# Reading a minibinder interface on a DUF2087 protein

A helical lysine on the target, a DUF2087 domain-containing protein from Bacillaceae, meets greasy, polar and acidic side chains of an 87-residue minibinder. None of these binders has been made or assayed; structures and outcomes alike are computed.

Target: MPKKEKKRVIILLYISRKFQKNTYYTEKEVNEILKDVFEDFVMIRRYLIDYKFLNRNKEGTKYRVVNI

Starting binder: SNEALAKFLEVIALGLEISDLFEEVDEESDPFKQMGYLLRIRSLLKELKKVAKHIKDPMEARVRSILRNSFEKDLRVSMKEVRRAMQ

Modelled complex:
Amino acid sequence: MPKKEKKRVIILLYISRKFQKNTYYTEKEVNEILKDVFEDFVMIRRYLIDYKFLNRNKEGTKYRVVNI
Amino acid sequence: SNEALAKFLEVIALGLEISDLFEEVDEESDPFKQMGYLLRIRSLLKELKKVAKHIKDPMEARVRSILRNSFEKDLRVSMKEVRRAMQ
């Protein structure tokens, strides 16, 4: 794993704990949570999906913590 | 609980410190100084292992395992390279 990717994963793990399990969020609600941490929340939201910390439906209307 | 959160934050802090030390190794040209950083990384990985075993959340455990194994591989490779440079 690239070194910059490791730091990114650590930060995403920290951020992911701000979301409650078994809870659906709208995109606006996700953005509000992320804004408290990062001004550039769109990029972080994308990474949370791509690294499988969050799932979203195809329409982008429902987000939730990945359950494993 | 406050104790579980504290241990989680400790894992995050250790991971970030290890990541920063690997950056110091990359920026350093003197292999003897590089080895000093690598030995510190080794010590922090031992600490990470001790703290992380108390984390029970499945997602956190998955990420911990991936990061620890990746850091340990990087450390092994870097120590071999730096030792060779020290002759």

Substitutions are always in the binder. Each variant is made from, and compared with, the best design so far.

## 1. V82T

Problem: V82, in helix 3, has no steady target contact. Does V82T improve predicted complementarity with the target?

Solution: No, predicted binding is about the same, and V82 stays. Threonine makes no steady contact either, so its hydroxyl probably matters little.

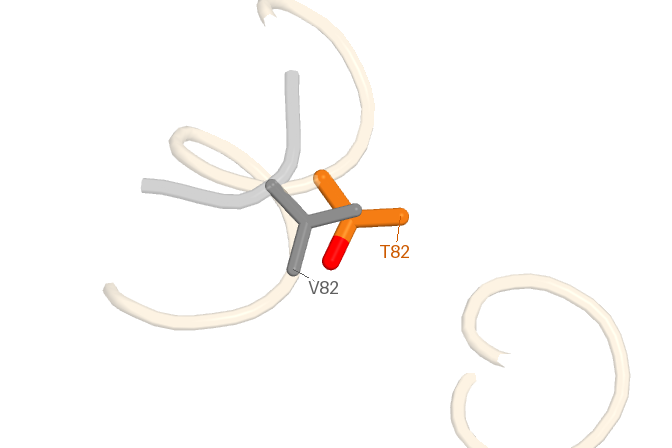
V82T has no target residue near enough to draw; close-ups show old side chains in gray, new ones in orange and target residues in blue. Each close-up shows one of several predicted models, with close polar atoms joined by dashes; a bond that most other predictions lack is treated as absent in the text.

## 2. S70T

Problem: S70, in helix 3, packs against and hydrogen-bonds to target K6. How does S70T affect the computed favourability of binding?

Solution: It goes down, so S70 stays. Threonine keeps the packing but loses the hydrogen bond, perhaps because its extra methyl turns the hydroxyl away.

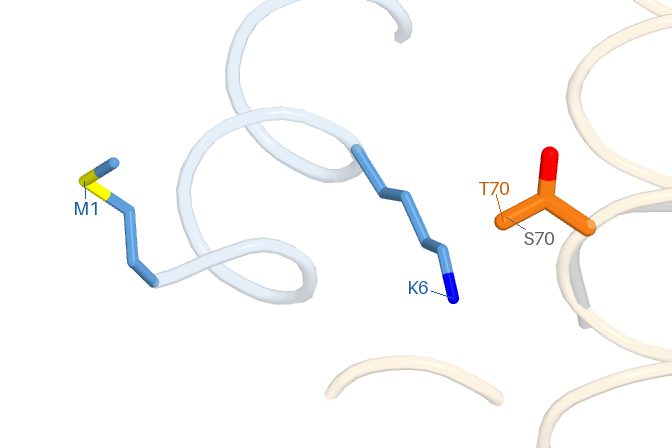
S70T with target M1 and K6.

## 3. R62A

Problem: R62, in helix 3, rests against target I68. Which direction does predicted binding move with R62A?

Solution: It stays about flat, and R62 is kept. Alanine only grazes I68, suggesting that this contact contributes little.

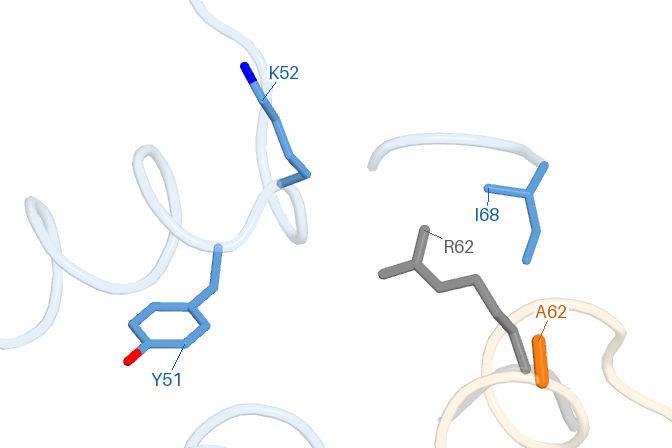
R62A with target Y51, K52 and I68.

## 4. F22L

Problem: F22, in helix 1, lies against target K3. Does F22L improve the modelled fit?

Solution: No, predicted binding hardly changes, and F22 stays. Leucine also packs against K3, so a ring seems unnecessary here.

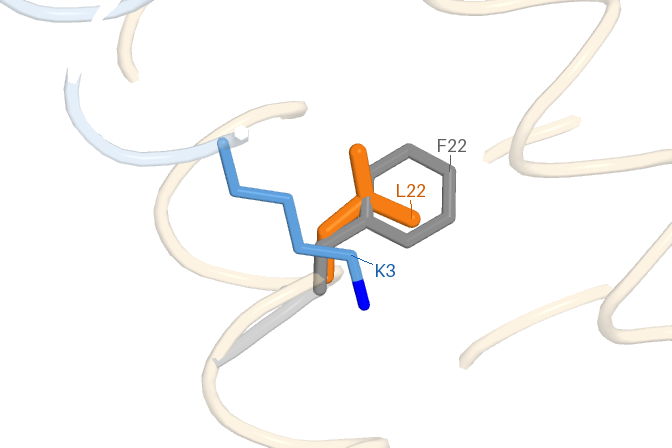
F22L with target K3.

## 5. F8M

Problem: F8, in helix 1, nestles against target L13, Y14 and R17. How does F8M affect the computed favourability of binding?

Solution: It falls sharply, so F8 stays. The variant has no reliably predicted placement on the target. Flexible methionine probably cannot replace the ring's broad, rigid face.

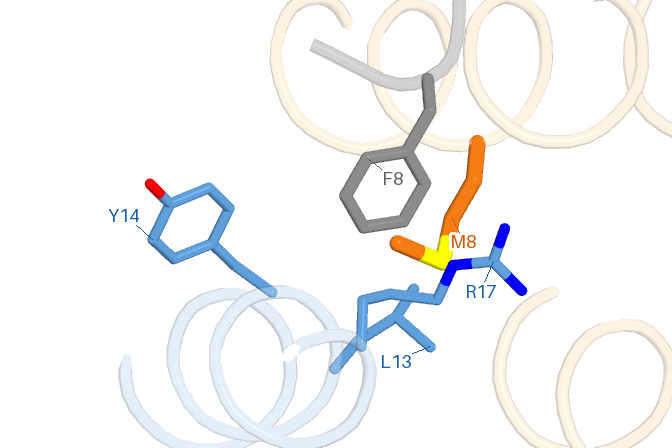
F8M with target L13, Y14 and R17.

## 6. F71Y+D74S

Problem: In helix 3, F71 packs against target K6 and D74 forms a salt bridge with it. Which way does predicted binding move with F71Y+D74S?

Solution: Far downward, and the pair is discarded. The binding geometry becomes uncertain. Serine removes a charge partner for K6, but tyrosine's added hydroxyl could also be responsible.

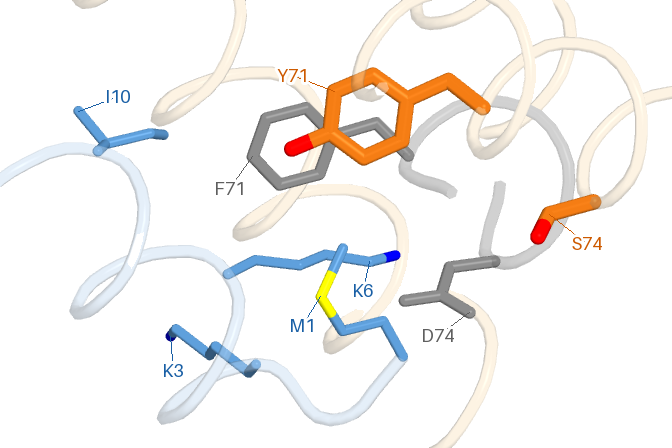
F71Y+D74S with target M1, K3, K6 and I10.

## 7. L67W

Problem: L67, in helix 3, fits against target K6, V9 and I10. Does L67W improve modelled complementarity?

Solution: No, predicted binding is far worse, and L67 stays. No dependable arrangement of the complex emerges; tryptophan is probably too large for this space.

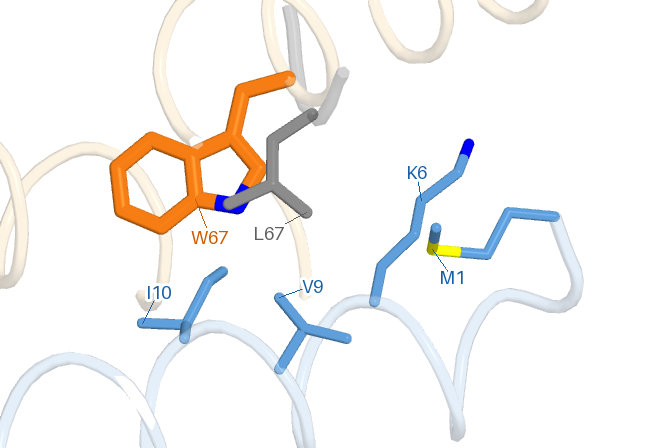
L67W with target M1, K6, V9 and I10.

## 8. E28D+H54F

Problem: Neither E28, in a loop, nor H54, in helix 2, steadily touches the target. How does E28D+H54F affect the computed favourability of binding?

Solution: It goes up, and both substitutions are carried forward. Neither new residue makes a steady contact, so the interface does not explain the gain, and neither can be credited alone.

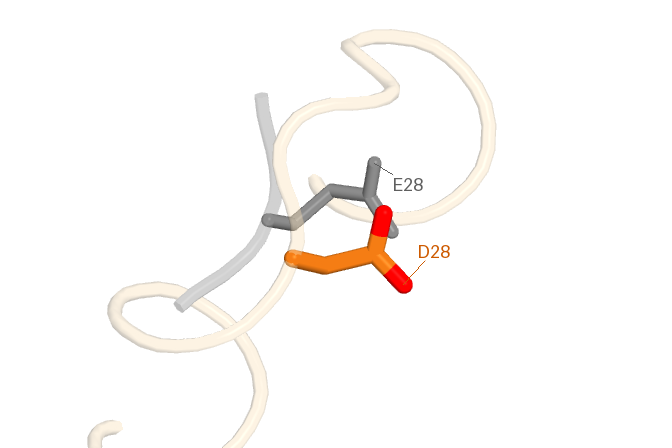
E28D, with no target residue near enough to draw.

## 9. L5P+E23N

Problem: In helix 1, L5 brushes target R17 and E23 forms a salt bridge with target K7. Where does predicted binding go with L5P+E23N?

Solution: Steeply downward, and both are dropped. The binder's position becomes uncertain. Proline may disrupt the helix, while asparagine lacks the charge that suits K7; either could account for the loss.

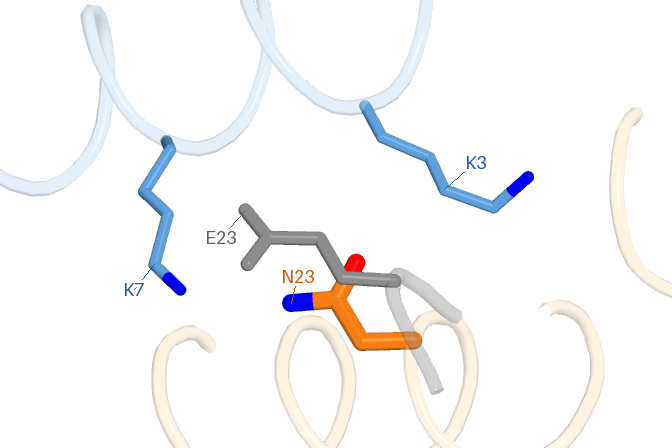
E23N with target K3 and K7.

## 10. E60W

Problem: E60, in helix 3, packs against target L13 and forms a salt bridge with target R17. Does E60W improve the modelled fit?

Solution: No, predicted binding worsens greatly, and E60 stays. The complex cannot be modelled with confidence. Tryptophan offers more greasy surface, but probably too little to repay the lost charge pair.

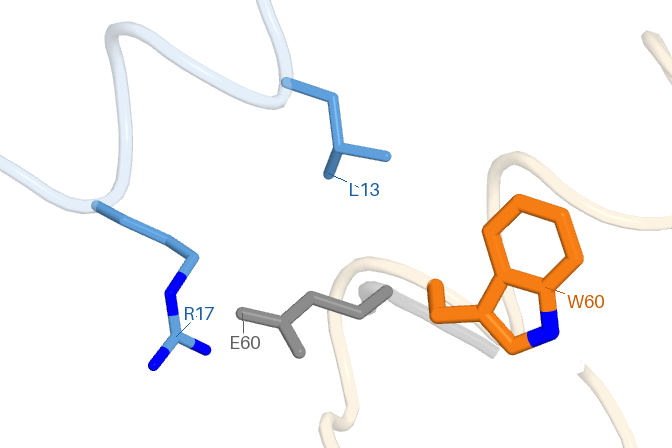
E60W with target L13 and R17.

## 11. L5F+L16F

Problem: In helix 1, L5 grazes target R17 and L16 sits against target I10. How does L5F+L16F affect the computed favourability of binding?

Solution: It drops steeply, and both leucines stay. No trustworthy placement is found. A ring at 16 may crowd I10, though F5 could contribute too.

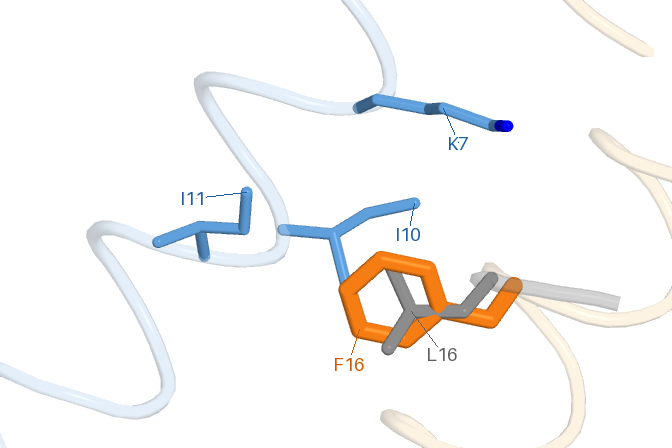
L16F with target K7, I10 and I11.

## 12. R68I

Problem: Binder R68, in helix 3, has no steady target contact. Which direction does predicted binding move with R68I?

Solution: Upward, and R68I is carried forward. The isoleucine makes no steady contact itself. Elsewhere, E60 gains packing against target R17, while M59 loses target V66 and V63 loses target L13. These shifts give no clear explanation, though removing positive charge may help against so basic a site.

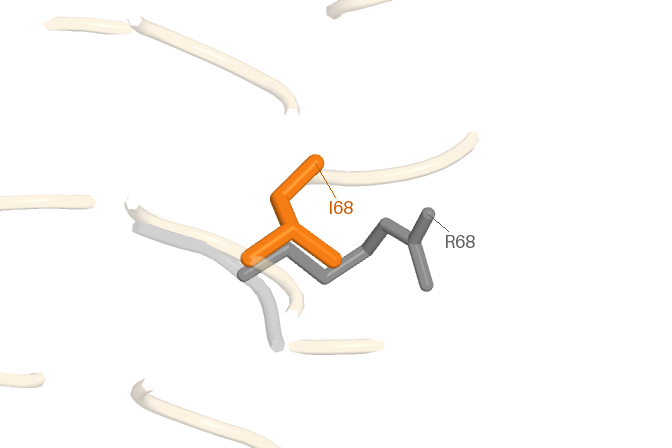
R68I, with no target residue near enough to draw.

## 13. D74V

Problem: D74, in helix 3, pairs with the charge of target K6. Does D74V improve modelled complementarity?

Solution: No, predicted binding is much worse, and D74 stays. The binder has no reliable placement. Here the aspartate is replaced alone, and together with variant 6 this suggests that K6 needs an acidic partner.

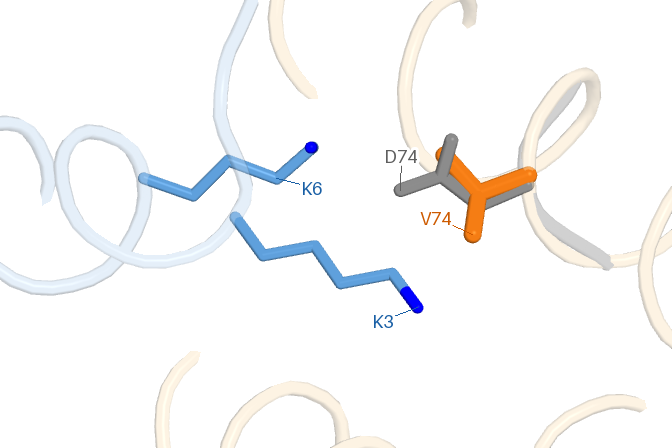
D74V laid onto the earlier design's pose, with target K3 and K6.

## 14. D26K

Problem: D26, in helix 1, forms a salt bridge with target K3. How does D26K affect the computed favourability of binding?

Solution: It goes far down, so D26 stays. The new lysine has no steady target contact. Reversing the charge probably turns attraction to K3 into repulsion.

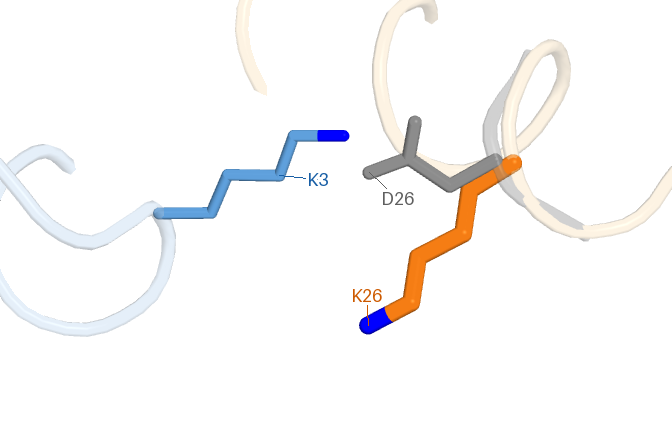
D26K with target K3.

## 15. R64I

Problem: R64, in helix 3, makes no steady contact with the target. Which way does predicted binding move with R64I?

Solution: Upward, and R64I is carried forward. Isoleucine packs against target L13. The gain probably comes from this compact hydrophobic contact, perhaps helped by shedding a positive charge.

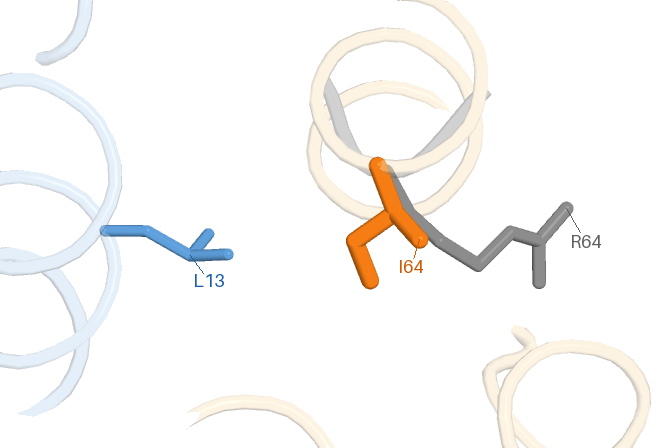
R64I with target L13.

## 16. E23A+E60Y

Problem: E23, in helix 1, pairs with target K7. E60, in helix 3, pairs with target R17 and packs against both R17 and L13. Does E23A+E60Y improve the modelled fit?

Solution: No, predicted binding is far worse, and both glutamates stay. Alanine has no steady contact, and tyrosine keeps only L13. New packing of L5 against R17 and L16 against K7 apparently cannot offset the lost salt bridges, whose separate shares are unknown.

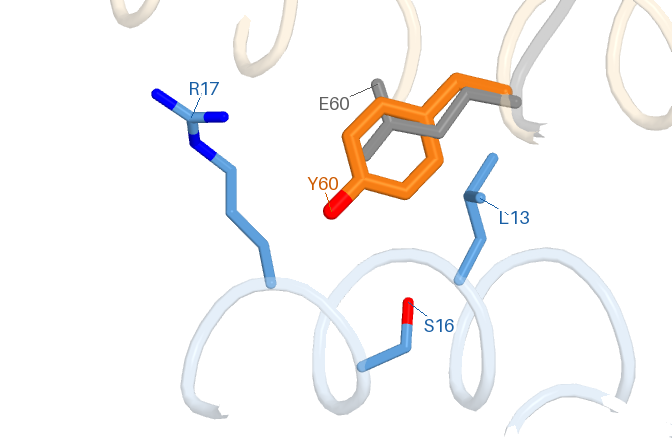
E60Y with target L13, S16 and R17.

## 17. G15Y+I64W

Problem: G15, in helix 1, only just reaches target I10, and I64, in helix 3, rests against target L13. How does G15Y+I64W affect the computed favourability of binding?

Solution: It falls a long way, and the pair is discarded. The arrangement of the complex becomes uncertain. Either large ring, or both, may overfill the space between binder and target.

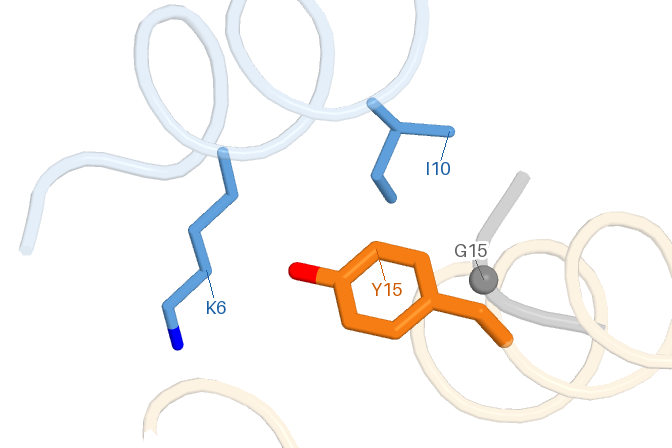
G15Y with target K6 and I10.

## 18. R76K

Problem: R76, in helix 3, has no steady target contact. Where does predicted binding go with R76K?

Solution: It stays about level, and R76 is kept. Lysine preserves the charge and likewise makes no steady contact, which probably explains the indifference.

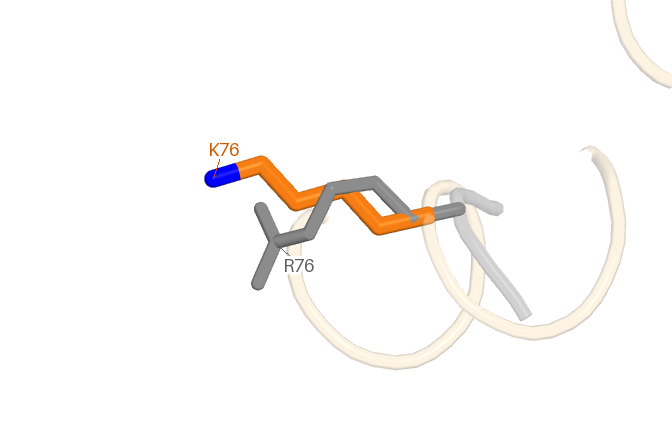
R76K, with no target residue near enough to draw.

## The resulting design

The best design overall is variant 15, which carries E28D+H54F+R64I+R68I. It is predicted to bind far better than the starting binder, with a confidently modelled interface.

Final binder: SNEALAKFLEVIALGLEISDLFEEVDEDSDPFKQMGYLLRIRSLLKELKKVAKFIKDPMEARVISILINSFEKDLRVSMKEVRRAMQ

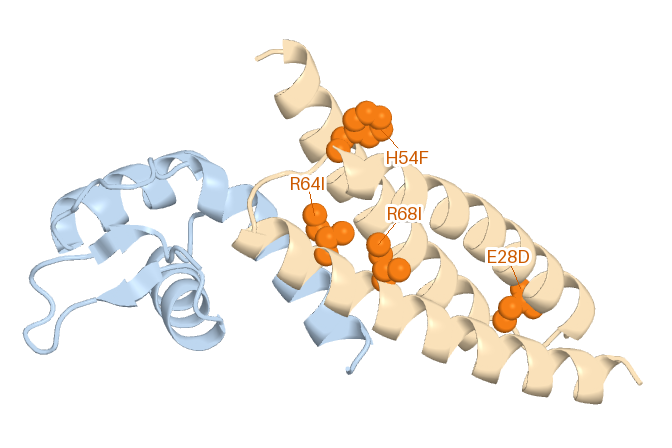
The final complex, with the target in pale blue, the binder in pale orange and side chains that differ from the start as orange spheres.

## What this target wants

The predictions favour a closely fitted hydrophobic centre from binder helices 1 and 3. Position 8 suits an aromatic ring against target L13, Y14 and R17. Position 67 suits leucine against K6, V9 and I10, and position 64 suits isoleucine against L13. Binder I12 and L16 cover target I10, although neither is varied alone.

Around that centre, the predictions favour acids facing the target's basic residues: D26 for K3, D74 for K6 and E60 for R17. E23 appears to serve K7 similarly, but is only changed in pairs. Serine at 70 supplies a hydrogen bond to K6. Binder positions 22, 62, 76 and 82 tolerate the substitutions tried, and positions without steady contact can still matter, as R68I and E28D+H54F suggest.

The modelled results argue against neutralizing or reversing the interface acids, replacing the ring at 8 with a flexible chain, branching the side chain at 70, or forcing bulkier aromatics into the centre.